Interviewer: The target is the flagellar FliJ protein from Alicyclobacillus.

Target sequence: MNGSVYRLARRYEAICWKWQSLALREYRAALRVRDEAAERLKDAQDQWAHAMSSAAALRDGADWALVEGFVRYLERLEAQWTDEWEASAAEAERKREELHARYLETETWKALRARLDEAKQSLAARAWQNELDEHAVMREARRSWKPDDLR

Starting binder: MIEFLLSRIRFLERVIEFAEELLRRSGGNSPRGKDLIRYLEEKVDFLSEAAERETRREIRRAA

Co-folded model of the target and the binder:
Amino acid sequence: MNGSVYRLARRYEAICWKWQSLALREYRAALRVRDEAAERLKDAQDQWAHAMSSAAALRDGADWALVEGFVRYLERLEAQWTDEWEASAAEAERKREELHARYLETETWKALRARLDEAKQSLAARAWQNELDEHAVMREARRSWKPDDLR
Amino acid sequence: MIEFLLSRIRFLERVIEFAEELLRRSGGNSPRGKDLIRYLEEKVDFLSEAAERETRREIRRAA
């Protein structure tokens, strides 16, 4: 096993992992922006619904020009907040796709490094076994050299 | 996206309820009020169709 190939594989795996971590941070930040936009719209819708219920309970008659103007105003505000949410949701989706790509790249190099680890361990085990066999041959040679019949 | 579309639909349904209550209290004979409700109902239909498309798309992806 070429030791420099192993070191390069480990270095590249570490680099890919750092890029994946950055992509995760960016995705989480994009999710927060999206969720904040959704919460602002929901809160506004709730406030508008409460205001409508209160107004309906108090009115004796309807000036429909005013009602129509109010509804159109609410539609403009909702459209603005919807556009903001859509933009932030699209950005979050782009960040999710980038994270997924980084994850796949990291897993690819992790698998390669694992295979190189196995090959390195197999070579070390063979070298150790060869050393043990050589040591046993040397021990047998020493035993054969020493006379057993000395009393 | 699906949850957001449903939230918008629910809000518009509450606006429709508001307009229907005002129309009822006004004797039910306001053409402007009826036109406003029709407009809002058409918008709900449009969003409902969009939500149905997104739901079918999600089911297809999960299969």

Designer: All the structures and binding effects here come from computation, not measurement.

Interviewer: Does Y39R in the binder make its association with the target less stable?

Designer: No, the predicted association becomes far more stable. Tyr39, in the binder's second helix, lies against the target's Glu75 and hydrogen bonds to it. Arginine forms a salt bridge there, which seems to outweigh having the target's positive Arg72 nearby. This becomes the best design so far, the base for further mutations.

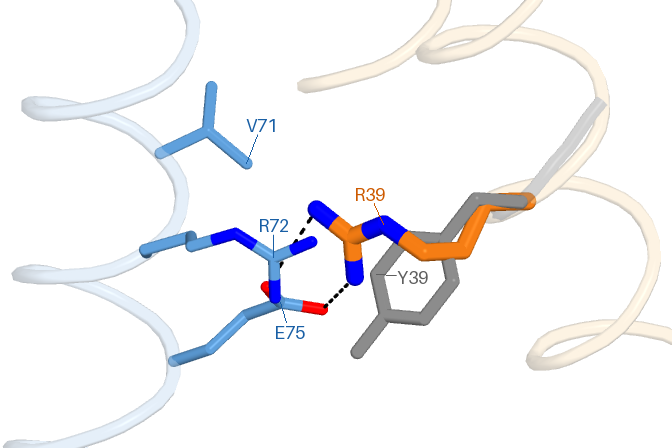
Y39R near the target's Val71, Arg72 and Glu75, with the old side chain gray, the new one orange and target residues blue. Dashes in these pictures mark polar contacts in a single prediction; some don't hold up in repeat predictions, and the text doesn't count them.

Interviewer: After F11K+L23I, how well does the binder bind?

Designer: Probably far less well, and no reliable bound structure emerges. In the first helix, Phe11 rests on the target's Gln45 and Trp48, and Leu23 on its Trp64. Swapping an aromatic ring for a charge could be costly, but the mutations aren't tested separately. Both are dropped.

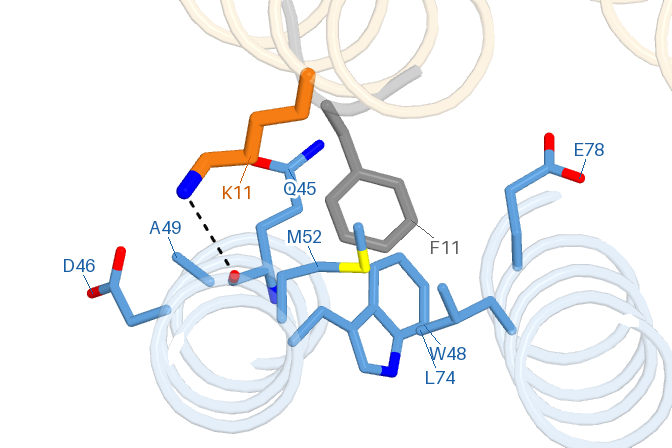
F11K with the target's Gln45, Trp48, Leu74 and Glu78.

Interviewer: Does L40Q make it bind better?

Designer: No, predicted binding is far worse, so leucine stays. Leu40, in the second helix, covers the target's Val71. Glutamine hydrogen bonds to the target's Glu75 instead, and the binder's Arg39 loses its salt bridge there. Binder Arg8 gains one with target Glu78, apparently too little compensation.

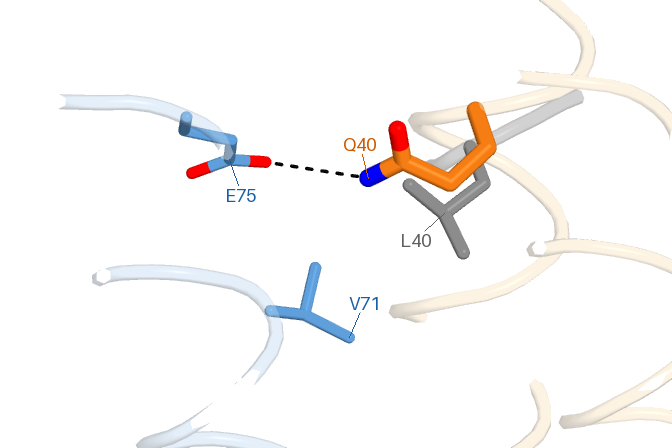
L40Q beside the target's Val71 and Glu75.

Interviewer: Does A19M+K43F destabilize the association?

Designer: Yes, greatly, in the prediction. Ala19 in the first helix only grazes the target's Trp64, whereas methionine reaches its Val67 and Val71. In the second helix, Phe43 lies against target Glu78, giving up Lys43's salt bridge to Glu75. Binder Phe4, Val15 and Arg25 also lose contacts. These losses may outweigh the new packing, and neither mutation is kept.

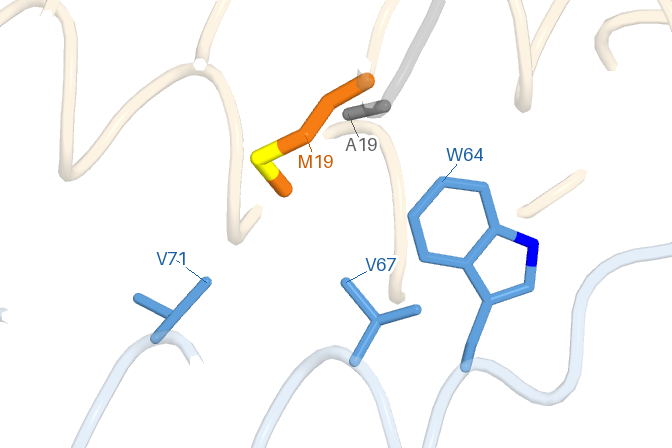
A19M with the target's Trp64, Val67 and Val71.

Interviewer: How well does it bind after F11Y+V15I?

Designer: Probably better than before. Tyr11 keeps phenylalanine's contacts with the target's Gln45 and Trp48, adds Leu41, Leu74 and Glu78, and hydrogen bonds to Trp48 and the Leu74 backbone. A helical turn away, Val15 touches the target's Met52 and Val71, while isoleucine meets Trp48, Val71 and Leu74. Binder Arg8 also engages target Glu78 and Thr82, though Ser7 loses its hydrogen bond to target Gln45. The pair seems to fill this surface better, and both carry forward.

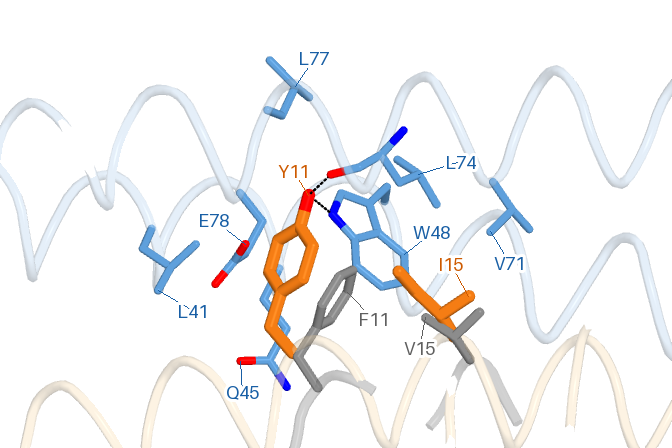
F11Y+V15I among the target's Leu41, Gln45, Trp48, Val71, Leu74 and Glu78.

Interviewer: Does I15W+L36Y improve binding?

Designer: No, predicted binding falls sharply, with no dependable placement of the binder. Ile15 sits among the target's Trp48, Val71 and Leu74, and Leu36 in the second helix also touches Val71. Large rings may crowd that patch, though either could be responsible. Both are discarded.

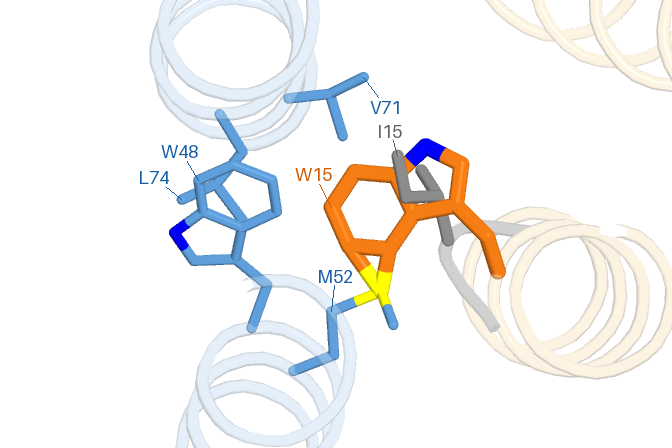
I15W with the target's Trp48, Met52, Val71 and Leu74.

Interviewer: Does F4Y make the association less stable?

Designer: Yes, it is predicted to be far less stable, and the binding arrangement becomes uncertain. Phe4, early in the first helix, nestles among the target's Ala38, Leu41, Thr82 and Trp85. Tyrosine adds just a hydroxyl, so this largely nonpolar site may lack room or a partner for it. Phenylalanine stays.

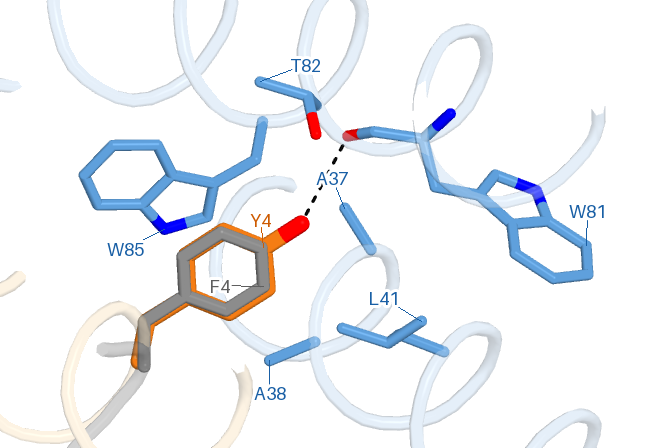
F4Y near the target's Ala38, Leu41, Thr82 and Trp85.

Interviewer: After L23A, how well does it bind?

Designer: Probably about as well as before. Alanine still touches the target's Trp64, as leucine does, suggesting that this contact needs little bulk. With no clear gain, Leu23 remains.

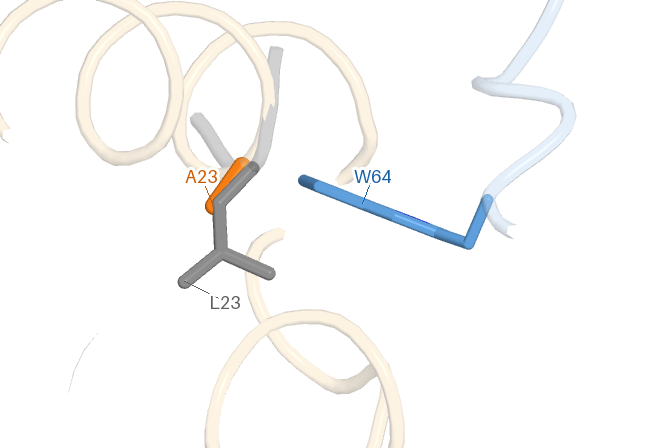
L23A beside the target's Trp64.

Interviewer: Does R25G+K43Y make it bind better?

Designer: No, computed binding is far worse, and no convincing complex forms. Arg25, late in the first helix, hydrogen bonds to the target backbone at Ala56 and Arg59 and touches Ala57. Glycine cannot reach that way and can loosen a helix, while tyrosine cannot make Lys43's salt bridge to target Glu75. Either loss could matter, and neither mutation is retained.

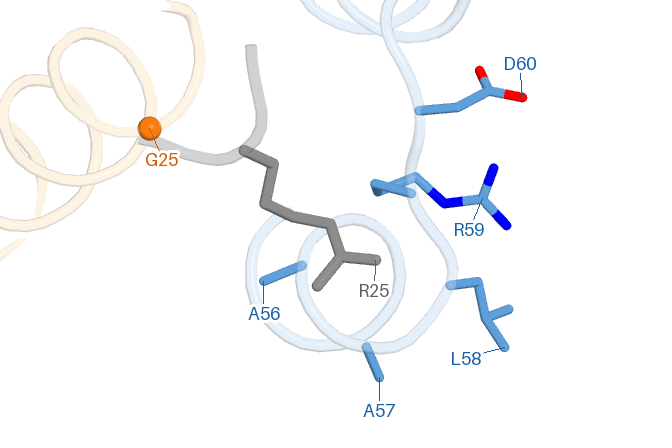
R25G with the target's Ala56, Ala57 and Arg59.

Interviewer: Does L22I+E42G weaken the association?

Designer: No, predicted stability is about the same. In the first helix, Ile22 keeps leucine's contacts with the target's Trp64 and Val67 but loses Ala56 and Arg59, which seem dispensable here. Position 42, in the second helix, has no consistent target contact either way. The best design so far is unchanged.

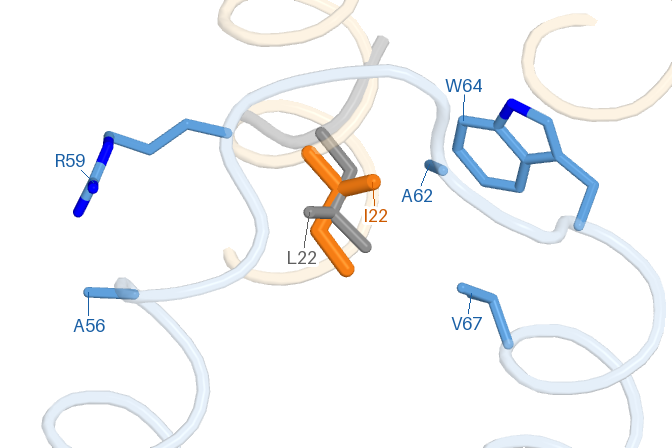
L22I with the target's Ala56, Arg59, Trp64 and Val67.

Interviewer: How well does it bind with L40F?

Designer: Probably far less well, with no trustworthy bound structure. Leu40 fits against the target's Val71 and Glu75, and a rigid ring may be too bulky there. Given the glutamine result, both shape and nonpolar character seem to matter. Leucine is kept.

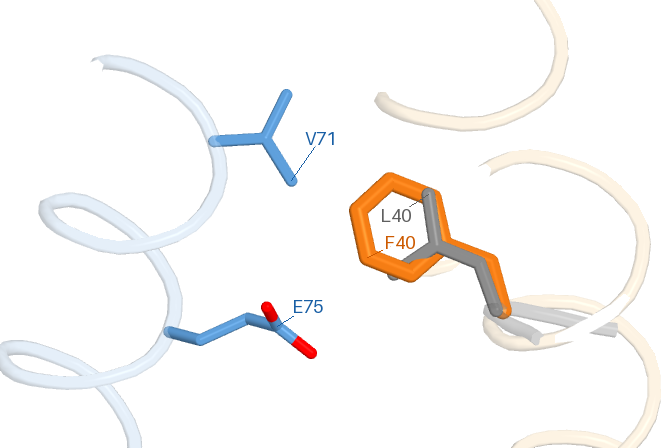
L40F laid onto the earlier design's pose, beside the target's Val71 and Glu75.

Interviewer: Does I15A help binding?

Designer: No, predicted binding drops steeply, and the binder has no clear position. Alanine is presumably too short to fill the space Ile15 occupies among the target's Trp48, Val71 and Leu74. Isoleucine stays.

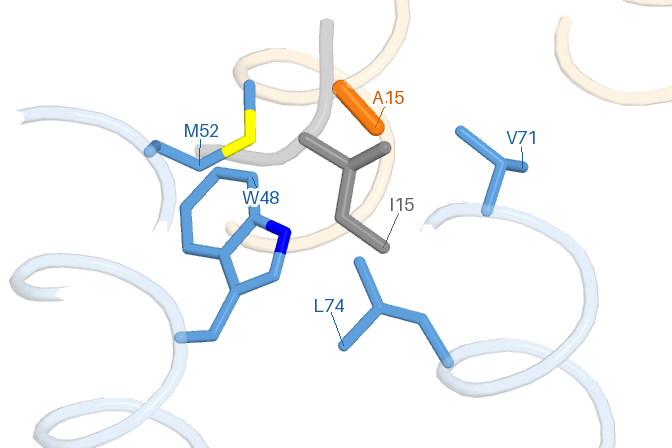
I15A among the target's Trp48, Met52, Val71 and Leu74.

Interviewer: Does S7L+R10S make the association less stable?

Designer: No, it is predicted to become more stable. In the first helix, Ser7 only brushes the target's Leu41, Lys42 and Gln45, while leucine settles against Ala38, Leu41 and Lys42. Arg10 hardly reaches the target's Gln45, but serine hydrogen bonds to it. Binder Arg8 loses some packing against target Glu78. Either new interaction could explain the gain, and both mutations join the best design so far.

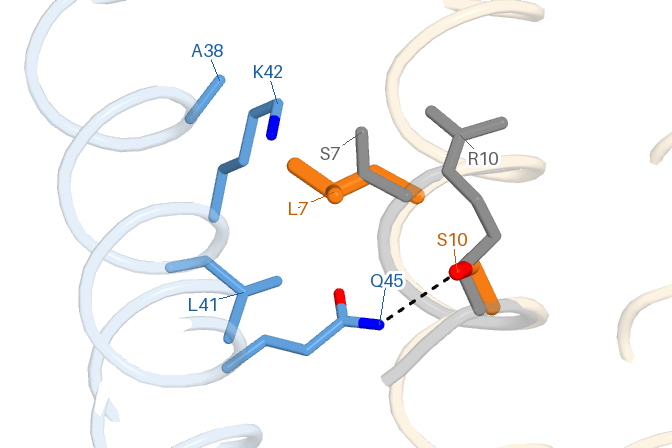
S7L+R10S with the target's Ala38, Leu41, Lys42 and Gln45.

Interviewer: After I15Y+L40F, how well does it bind?

Designer: Probably far less well, and the modelled complex is unreliable. Both mutations put rings where aliphatic side chains meet the target's Val71. L40F is already damaging alone, so this says little about Tyr15. Neither is adopted.

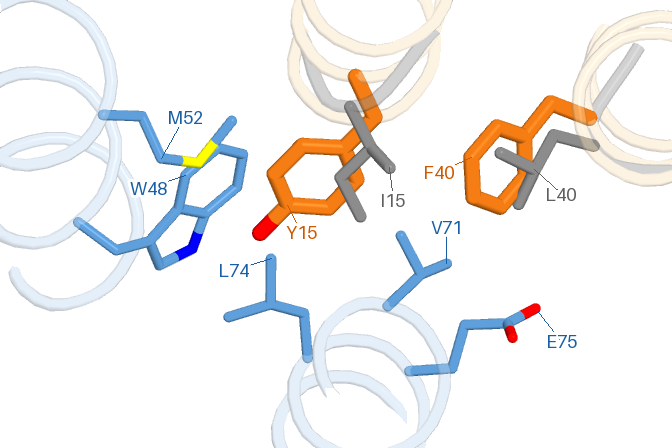
I15Y+L40F laid onto the earlier design's pose, with the target's Trp48, Val71, Leu74 and Glu75.

Interviewer: Does L23F make it bind better?

Designer: No, predicted binding stays about the same. Phenylalanine rests on the target's Trp64 as leucine does. Binder Leu36 gains contact with Trp64, while Leu40 loses contact with target Glu75. Position 23 seems to accept small and large side chains alike, and leucine remains.

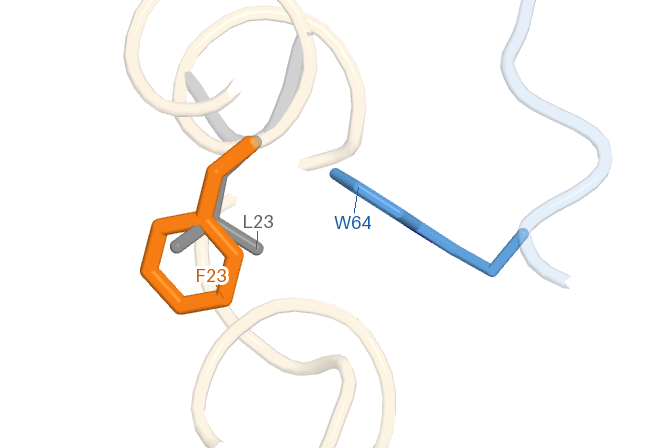
L23F next to the target's Trp64.

Interviewer: Does L7F+L22W destabilize the association?

Designer: Yes, by a wide margin in the prediction. Phe7 keeps leucine's contacts with the target's Leu41 and Lys42 but loses Ala38. Trp22 extends beyond the target's Trp64 and Val67 to Leu58, Arg59 and Ala62, while binder Arg32 comes away from Trp64. The contacts don't readily explain so large a drop. Both leucines stay.

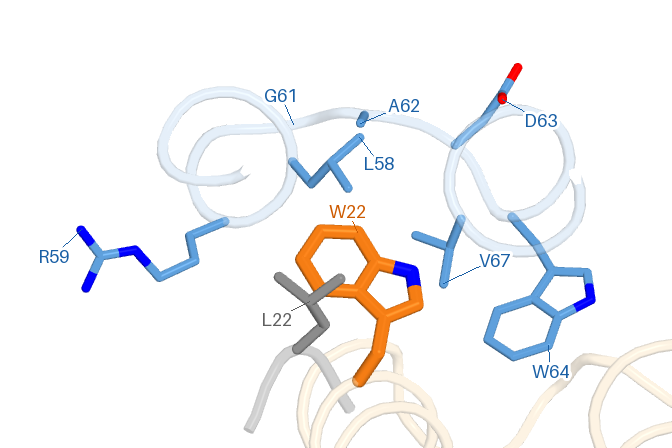
L22W with the target's Leu58, Arg59, Ala62, Trp64 and Val67.

Interviewer: How well does it bind after F4D+K43R?

Designer: Probably far less well, with no credible bound arrangement. Aspartate puts a charge where Phe4 meets the target's Ala38, Leu41, Thr82 and Trp85. Arginine preserves the charge Lys43 offers target Glu75, so F4D is the likelier cause, though it isn't isolated. Both are dropped.

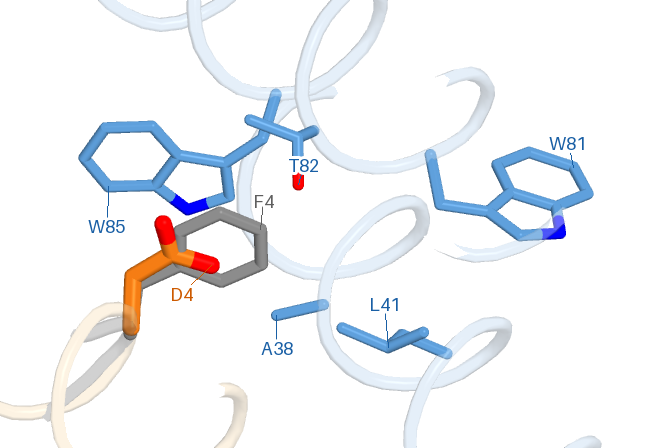
F4D laid onto the earlier design's pose, near the target's Ala38, Leu41, Thr82 and Trp85.

Interviewer: Does R39L improve binding?

Designer: No, it is predicted to bind worse. Leucine removes the like-charge pairing with the target's Arg72, but also the salt bridge to Glu75, and makes no lasting target contact. Binder Leu40 loses Glu75 too, and Lys43 switches to target Glu78. Arginine's attraction apparently outweighs its repulsion, so it stays.

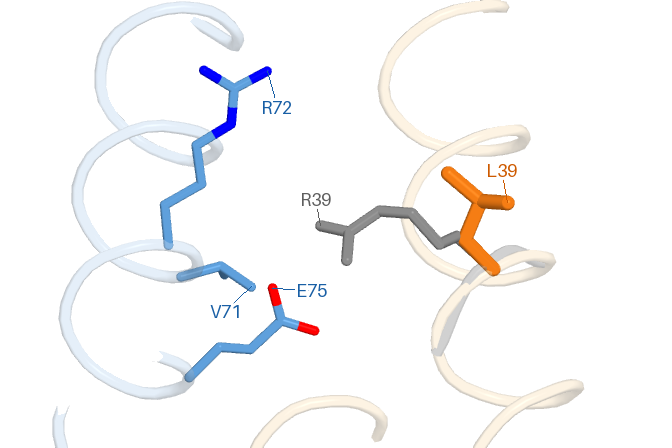
R39L with the target's Val71, Arg72 and Glu75.

Interviewer: Which design is best overall?

Designer: The one carrying Y39R+F11Y+V15I+S7L+R10S. It is predicted to bind far better than the starting binder, with a confidently modelled interface.

Final binder: MIEFLLLRISYLERIIEFAEELLRRSGGNSPRGKDLIRRLEEKVDFLSEAAERETRREIRRAA

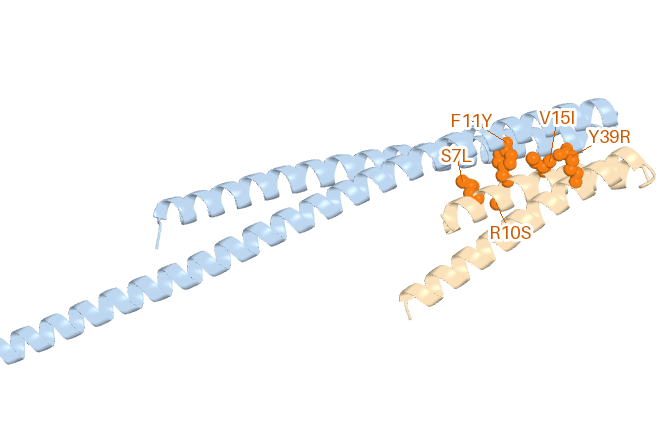
The whole final complex, with the target pale blue, the binder pale orange and side chains that differ from the start as orange spheres.

Interviewer: What does this target want from a binder?

Designer: The predictions favor closely fitted, mostly nonpolar side chains along the binder's first helix. That means phenylalanine at 4 against the target's Leu41 and Trp85, tyrosine at 11 hydrogen bonding to its Trp48 and Leu74 backbone, and a medium aliphatic residue at 15 beside its Val71. Leucine at 7 with serine at 10 is favored as a pair. On the second helix, they favor leucine at 40 on the target's Val71, with Arg39 and Lys43 pairing with its Glu75. Position 23, by the target's Trp64, is more forgiving.

They argue against polar groups at 4, alanine at 15, glutamine or phenylalanine at 40, and giving up the positive charge at 39. Large rings at 7, 15, 22, 36 or 43 and lysine at 11 also look risky, though those appear only alongside other mutations.